How does a binder grip a surface made largely of helical leucines, alanines and tryptophans, interrupted by acidic side chains? Nonpolar patches call for matching shapes, while carboxylates and exposed backbone groups need polar partners or water. That is the problem posed to a nanobody by this type III secretion system protein from Enterobacterales. All structures and binding effects described here are computed, and none is measured.

Target sequence: MNDAQAWLHWWTEGYWQQAEESWHSLAFFQQPDSLTSRLQSIDPQLIARQLGIEARLPSAPHALTLSLLALTAQQQNLVLRLTAEICGIYSPEPNDPLLPDEAQQWCKRISRALRPGLWLPDNLASPWQVTCLLLLRHVLPTGCWQRVRFLFPQPWVSACEAEQGAELAHNKLLPLWESALWRASLPVALASGPAQETQDVAA

Starting nanobody: QVQLVESGGGLVQAGGSLRLSCAASGFTVSPVLSYWYRQAPGKEREWVAAILFILGRTEYADSVKGRFTISRDNAKNTVYLQMNSLKPEDTAVYYCYVRGLNQYWGQGTQVTVSA

Predicted complex (target, then binder):
């Protein structure tokens, strides 16, 4: 019960206040602060409507959503990268950070346990960022997705939401995302890059 | 207003034990992720232990595995670090760090392990 007020704050305004930079080109983010404050004080659902969010009462605090919100932006992006590695859909981009060998081996172990090649559709979209957001959209309740999406680049979200739904089993997706979230939450997982993976030997 | 207060530090001989506490007050949402860090004089702050309470998972730095245990009491909104088999190398200021919808650092508690 002590969690309800902070969850409500995030549900009604925190989600857009924390939006990833690319969203700031949208008209909502360019309107005067005094207008936004007035709309928020009248009815937070006016803000939600401007952002294309269906009016609905706040759900109970959602464990997977809370776990994702507890991560830094860097860790949240690492969750997507780890998910792509486990699913075998990662395609290197220029300037992508290297995963340490230990993290890559961990991803292979999780991949063998979850066998995503057996239950992921063959026709999923590329690039891997959009596909990961599609999987996240299917594992989260709709109200949570409509708010969590603001953590990620708007072009990826737009492409994700333009895709047709897929038959994806929640019971397959949940272990995937829980594993990636746990790995990303460790402070040393990618904090220093390749040098950090060798510290286990040098200690 | 949110406060984290560490306690339980002090002077102890090598091989001894201490239990650190991090009591949280002023939160409206229980922290989801809690960490212990430590900083020895002249060194950078280093991670010691983590607990992701919602998923029931813990992890430790290699230097403390098997000796330290992180735990949480939700009813008291308190995170603990049980430190056993203490070594002089464990001498540091220990910091509580918590994350949920927001993030906070404690003020730190001194642990000194004499040879």
């Amino acid at each position: 019960m002590n969690d309800a007020q902070a969850w409500l704050h995030w549900w009604t305004e925190g989600y857009w206040q924390q939006a990833e930079e690319s969203w700031h080109s949208l008209a909502f983010f360019q309107q005067p602060d005094s207008l936004t404050s007035r709309l928020q004080s009248i009815d937070p659902q006016l803000i939600a409507r401007q952002l294309g969010i269906e009016a609905r009462l706040p759900s109970a605090p959602h464990a997977l959503t809370l776990s994702l919100l507890a991560l830094t932006a860097q860790q949240q992006n690492l969750v997507l990268r780890l998910t792509a590695e486990i699913c075998g859909i990662y395609s290197p981009e220029p300037n992508d950070p290297l995963l340490p060998d230990e993290a890559q081996q961990w991803c292979k172990r999780i991949s063998r346990a979850l066998r995503p090649g057996l239950w992921l559709p063959d026709n999923l979209a590329s690039p891997w960022q959009v596909t990961c957001l599609l999987l996240l959209r299917h594992v989260l309740p709709t109200g949570c997705w409509q708010r969590v999406r603001f953590l990620f680049p708007q072009p990826w979200v737009s492409a994700c939401e333009a895709e047709q739904g897929a038959e994806l089993a929640h019971n397959k997706l949940l272990p995937l995302w829980e594993s990636a979230l746990w790995r990303a939450s460790l402070p040393v997982a990618l904090a220093s890059g390749p040098a950090q993976e060798t510290q286990d030997v040098a200690a | 207003q949110v406060q984290l207060v560490e306690s339980g530090g002090g002077l102890v001989q090598a091989g001894g034990s201490l239990r650190l506490s991090c009591a949280a007050s002023g939160f409206t949402v229980s922290p989801v992720l809690s960490y212990w860090y430590r900083q020895a004089p002249g060194k950078e702050r280093e991670w010691v232990a983590a607990i992701l309470f919602i998923l029931g998972r813990t992890e430790y730095a290699d230097s403390v595995k098997g000796r330290f245990t992180i735990s949480r009491d939700n009813a008291k909104n308190t995170v603990y670090l049980q430190m056993n088999s203490l070594k002089p190398e464990d001498t540091a200021v220990y910091y509580c760090y918590v994350r949920g919808l927001n993030q906070y650092w404690g003020q730190g508690t001194q642990v000194t392990v004499s040879a």

Numbering runs sequentially along each chain, without an antibody scheme. Residues belong to the binder unless marked as the target's. Each mutant is built on, and compared with, the best design so far, called the template.

## Mutant 1: CDR3 glycine

Q: Gly100 grazes target Leu69 and Ala70. What does adding a hydrophobic side chain through p.Gly100Leu do?

A: The mutant ranks lower, so the template stays. No reliable pose emerges; leucine may be too bulky for this part of the loop.

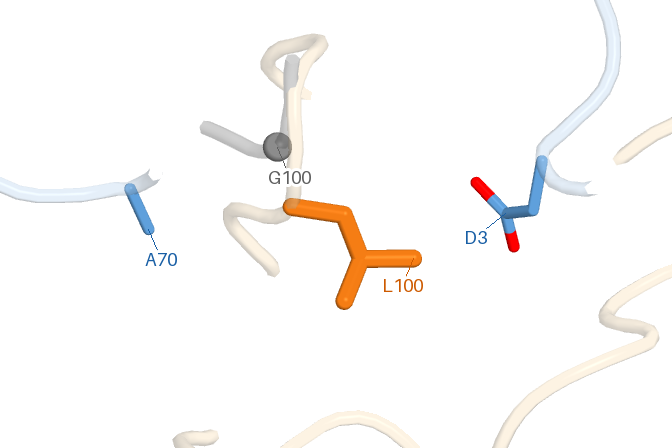
The p.Gly100Leu site with target Asp3 and Ala70, showing the old residue gray, the new orange and the target's blue. Only one of the repeated predictions is pictured each time, with dashes for its possible hydrogen bonds; some don't hold up in repeat predictions, and the text doesn't count them.

## Mutant 2: Two aliphatic contacts

Q: Leu33 in CDR1 rests against target Ser185, and Ile54 in CDR2 against target Ala63 and Leu66. How does p.Leu33Phe + p.Ile54Leu fare?

A: Predicted binding is improved, and this becomes the template. In a shifted pose, Phe33 spans target Ala70, Leu71 and Ser185, Leu54 keeps only target Ala63, and Ser30 loses its backbone hydrogen bond to target Asp3. The broad ring plausibly covers more nonpolar surface, although neither edit is tested alone.

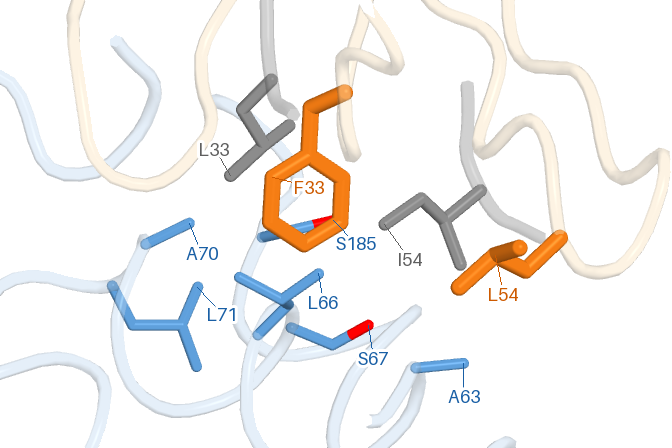
Edits p.Leu33Phe + p.Ile54Leu with target Ala63, Leu66, Ala70, Leu71 and Ser185.

## Mutant 3: Along CDR2

Q: Leu55 lies against target Glu178, while Thr58 brushes target Trp182. What follows from p.Leu55Ala + p.Thr58Met?

A: Predicted binding is essentially unchanged, and neither edit is kept. Ala55 and Met58 scarcely reach those partners. Leu54 now meets target Glu178 and Asn102 hydrogen-bonds to target Asp3, perhaps offsetting the lost packing.

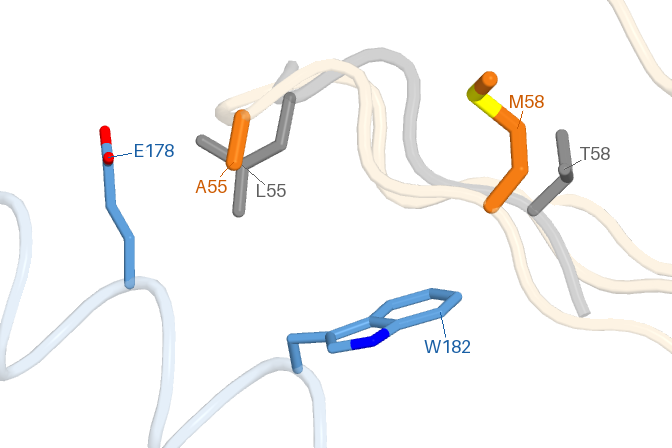
Edits p.Leu55Ala + p.Thr58Met with target Glu178 and Trp182.

## Mutant 4: CDR3 leucine

Q: Leu101 sits among target Ala6, Trp7, Leu66 and Leu69. What happens with p.Leu101Arg?

A: It scores far below the template and is dropped. Its pose is uncertain, but burying a charge among these nonpolar neighbours is probably costly.

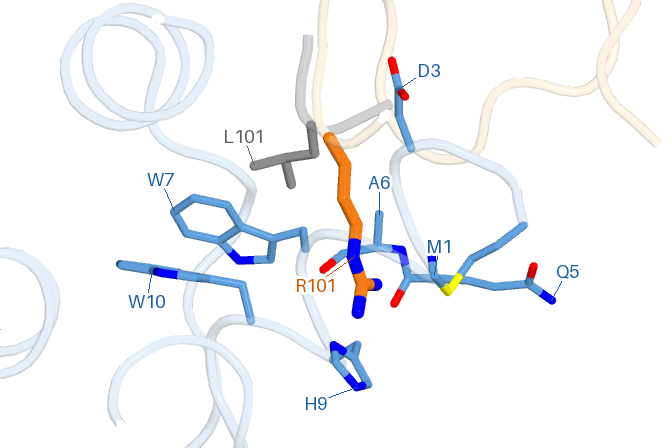
Mutant p.Leu101Arg laid onto the template's pose, with target Asp3, Ala6, Trp7 and Trp10.

## Mutant 5: CDR1 and CDR3

Q: Phe27 skims target Asn2 and Asp3, Tyr97 has no stable contact, Gly100 grazes target Ala70, and Asn102 hydrogen-bonds to target Met1's backbone. What about p.Phe27His + p.Tyr97Arg + p.Gly100Phe + p.Asn102Tyr?

A: Predicted binding is much weaker, and all four are discarded. Without a dependable pose, blame is hard to assign, though bulk at position 100 is suspect given the leucine result.

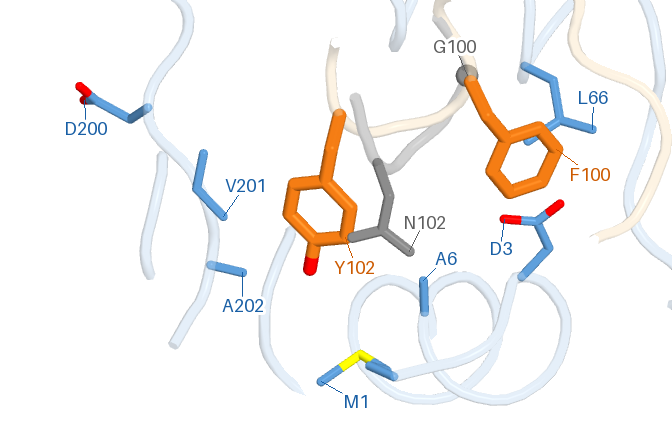
Edits p.Gly100Phe + p.Asn102Tyr with target residues including Met1, Asp3, Ala6 and Leu66.

## Mutant 6: Rearranging charges

Q: In CDR2, Ile51 brushes target Trp182, Arg57 lies against it, and Leu55 meets target Glu178. Arg99 in CDR3 hydrogen-bonds to target Gln75 and target Ala70's backbone. Where does p.Ile51Lys + p.Leu55Arg + p.Arg57Phe + p.Arg99Gln rank?

A: It ranks far lower, leaving the template in place. No convincing pose forms. Losing the arginines' contacts may matter, as may charging the possibly inward-facing position 51.

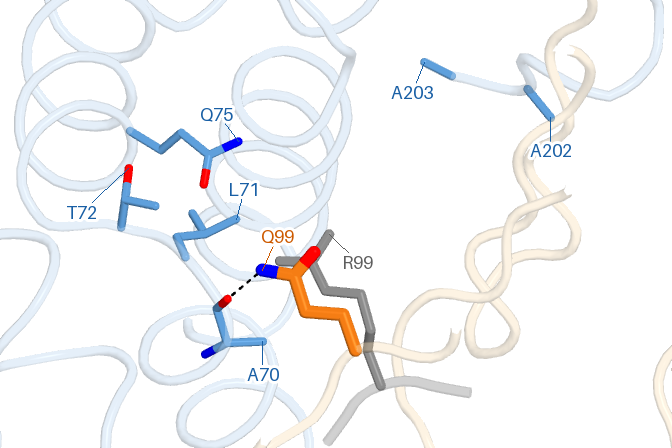
Edit p.Arg99Gln with target Ala70, Leu71, Thr72 and Gln75.

## Mutant 7: CDR3 asparagine

Q: Asn102 makes a hydrogen bond to target Met1's backbone. What does the nonpolar replacement p.Asn102Leu do?

A: It scores about level with the template and is not adopted. Leu102 settles against target Ala6, apparently trading a hydrogen bond for comparable hydrophobic contact.

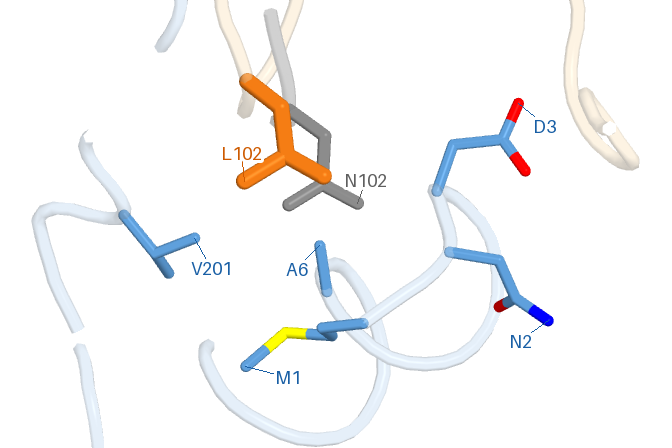
Edit p.Asn102Leu with target Met1, Asn2, Asp3 and Ala6.

## Mutant 8: CDR1 serine

Q: Ser30 now only skims target Asp3. Does p.Ser30Val change anything?

A: Predicted binding is about unchanged, so serine stays. Val30 finds no lasting contact, suggesting this position contributes little in the current pose.

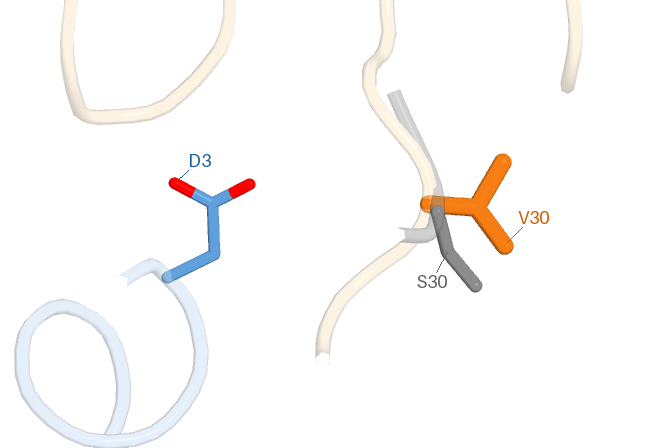
Edit p.Ser30Val with target Asp3.

## Mutant 9: Smaller side chains

Q: Tyr35 in CDR1 hydrogen-bonds to target Ser185's backbone, and Leu52 in CDR2 rests on target Trp182. How does p.Tyr35Ile + p.Leu52Val compare?

A: It is far inferior by the score and is set aside. No pose can be trusted. Isoleucine lacks the hydroxyl and valine has less reach, so either edit could be responsible.

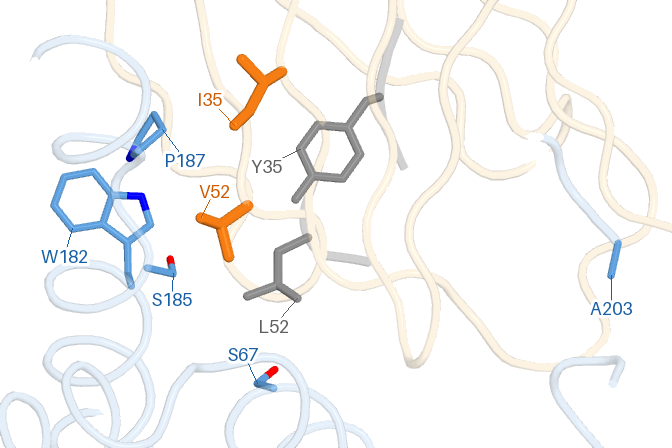
Edits p.Tyr35Ile + p.Leu52Val with target Trp182, Ser185 and Pro187.

## Mutant 10: Positions 34 and 52

Q: Ser34 in CDR1 has no regular target partner, while Leu52 contacts target Trp182. What comes of p.Ser34Ala + p.Leu52Met?

A: Predicted binding is much stronger, and both edits enter the template. Met52 stays on target Trp182, and Ala34 still lacks a partner. Elsewhere, Val29 gains target Pro61 and Asn102 hydrogen-bonds to target Asp3. Flexible, sulfur-bearing methionine may fit the indole better, or alanine may steady the fold; the contacts alone do not explain so large a gain.

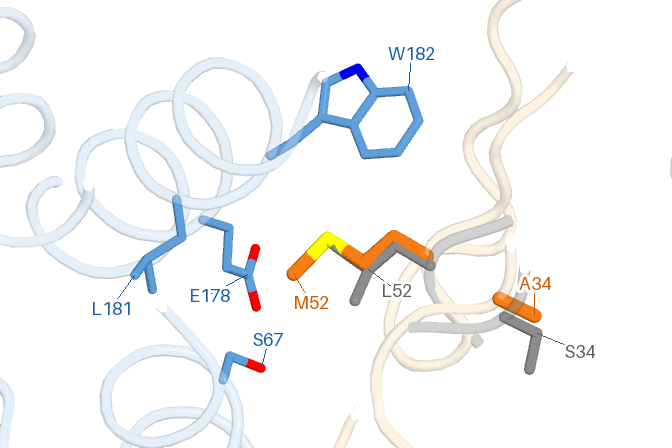
Edits p.Ser34Ala + p.Leu52Met with target Ser67, Glu178, Leu181 and Trp182.

## Mutant 11: Position 100

Q: Gly100 still lightly touches target Ala70. What does p.Gly100Ser bring?

A: The mutant ranks higher and becomes the template. Ser100 only grazes target Leu69 and Ala70, but Thr28 and Val29 gain backbone hydrogen bonds to target Asp3. Asn102 loses its bond to that aspartate, and Glu59 leaves target Trp182. A small side chain may restrain the loop without leucine's crowding.

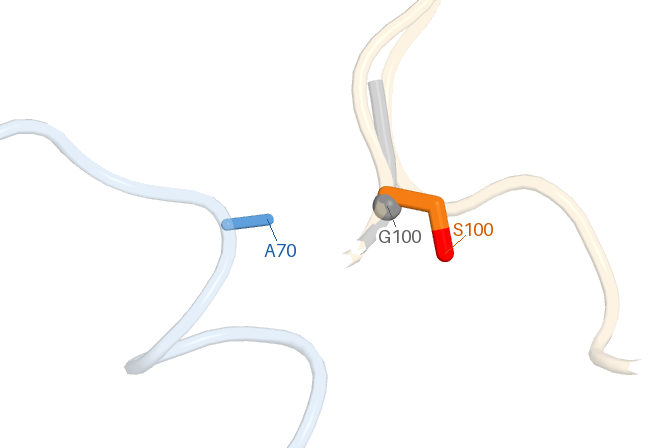
Edit p.Gly100Ser with target Ala70.

## Mutant 12: All three loops

Q: Val29 contacts target Asp3, Pro61 and Leu66, with a backbone hydrogen bond to the aspartate. Leu55 meets target Glu178, Asn102 skims target Met1 and Ala6, and Gln103 brushes target Thr198. What about p.Val29Ile + p.Leu55Ile + p.Asn102Leu + p.Gln103Glu?

A: It is superior by the score, and all four carry forward. The pose moves: Leu102 covers target Met1, Asn2 and Ala6, Ile55 retains target Glu178, and Ile29 and Glu103 merely graze target Asp3 and Glu197, respectively. Target Asp3 exchanges its contacts with binder Phe27 and Thr28 for hydrogen bonds with Ser100 and the Ser30 backbone, while Glu59 regains target Trp182. Since p.Asn102Leu alone is neutral on an earlier template, the gain may depend on this wider rearrangement.

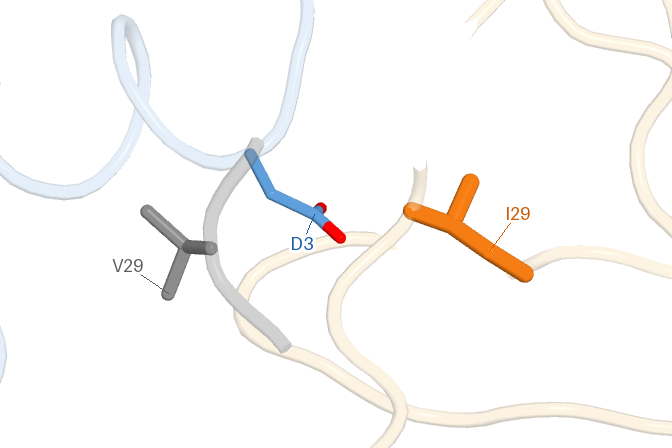
Edit p.Val29Ile with target Asp3, the old binder laid onto the new pose.

## Mutant 13: Aromatics in CDR2

Q: Ala50 scarcely reaches target Leu186, and Arg57 lies against target Trp182. How does p.Ala50Trp + p.Arg57Tyr fare?

A: Predicted binding is greatly reduced, and the template stands. The pose is unresolved. Tryptophan may crowd the interface, or tyrosine may forfeit a cation–π attraction to the target's indole.

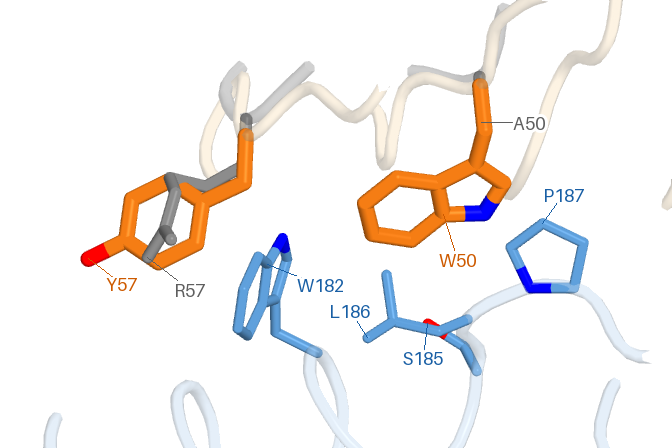
Edits p.Ala50Trp + p.Arg57Tyr with target Trp182, Ser185, Leu186 and Pro187.

## Mutant 14: CDR3 arginine

Q: Arg99 rests on target Ala70, hydrogen-bonds to its backbone and forms a salt bridge with target Glu197. What follows from p.Arg99Trp?

A: It scores far below the template, so arginine remains. Trp99 contacts target Leu66, Leu69 and Ala70 in a shifted pose. Ile29 gains contacts, while Ser30, Val32 and Leu102 give some up. The added nonpolar surface seemingly cannot replace arginine's polar interactions.

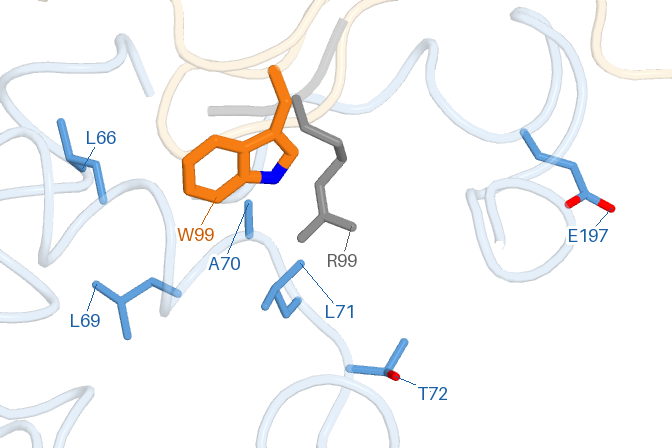
Edit p.Arg99Trp with target Leu66, Leu69, Ala70 and Glu197.

## Mutant 15: A leucine isomer

Q: Leu102 in CDR3 covers target Met1, Asn2 and Ala6. Does moving its branch point through p.Leu102Ile matter?

A: The mutant ranks about the same and is not retained. The pose adjusts, with Ile102 keeping target Asn2 and Ala6. This position appears tolerant.

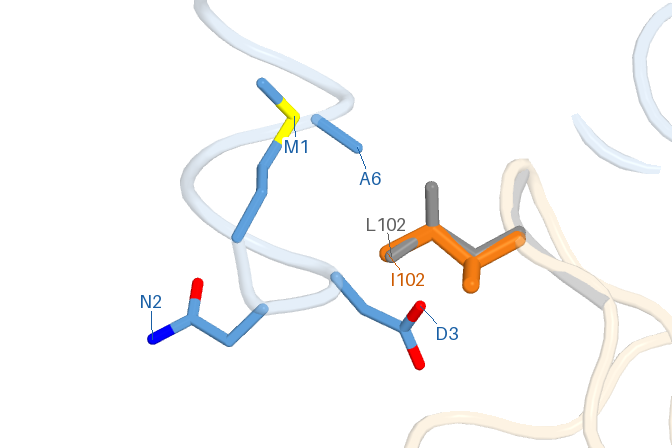
Edit p.Leu102Ile with target Met1, Asn2, Asp3 and Ala6.

## Mutant 16: CDR1 tyrosine

Q: Tyr35 still hydrogen-bonds to target Ser185's backbone. What does p.Tyr35Pro do?

A: Predicted binding is far weaker, and tyrosine stays. The binder repositions, with Pro35 meeting target Trp182, Val32 moving from target Leu66 and Ala70 to target Ala63 and Glu178, and Ser30 losing its backbone bond to target Asp3. Both the missing hydroxyl and backbone distortion by proline could contribute.

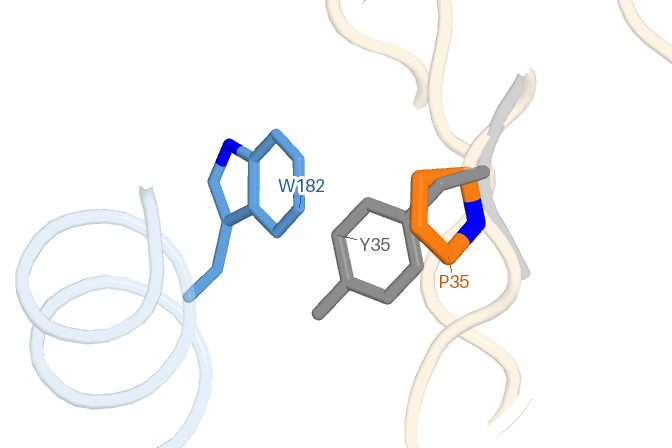
Edit p.Tyr35Pro with target Trp182, the old binder laid onto the new pose.

## What the target wants

The best design is mutant 12, which ranks far higher than the start and has a confidently predicted interface. It carries p.Val29Ile + p.Leu33Phe + p.Ser34Ala + p.Leu52Met + p.Ile54Leu + p.Leu55Ile + p.Gly100Ser + p.Asn102Leu + p.Gln103Glu.

Final nanobody: QVQLVESGGGLVQAGGSLRLSCAASGFTISPVFAYWYRQAPGKEREWVAAIMFLIGRTEYADSVKGRFTISRDNAKNTVYLQMNSLKPEDTAVYYCYVRSLLEYWGQGTQVTVSA

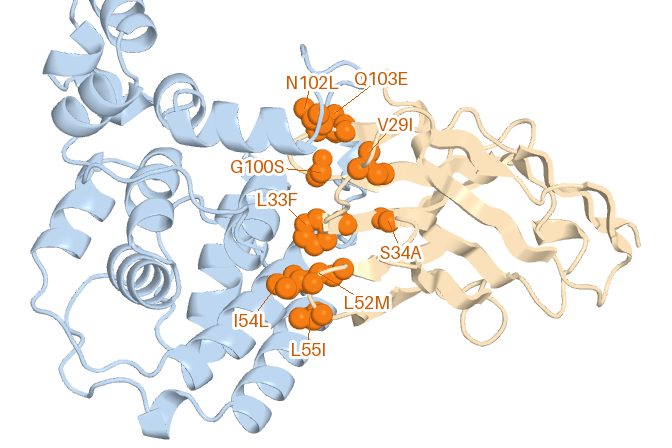
The final complex, with the target pale blue, the binder pale orange and side chains changed from the start as orange spheres.

The predictions favor a fitted hydrophobic centre: Leu101 among target Ala6, Trp7, Leu66 and Leu69; Val32 and Phe33 around target Ala70; Leu54 on target Ala63 and Leu64; and Met52, alongside Arg57 and Glu59, on target Trp182. Support for Phe33 comes only together with Leu54, and for Met52 only with Ala34.

They also favor specific polar partners: Arg99 for target Glu197 and target Ala70's backbone, Tyr35 for target Ser185's backbone, and Ser100, Tyr104 and the Ser30 backbone for target Asp3. Positions 55 and 102 appear to allow variety.

They disfavor positive charge at 101, bulk at 100, tryptophan at 99 and proline at 35. Shortening 35 and 52 together, or placing aromatics at both 50 and 57, is also best avoided.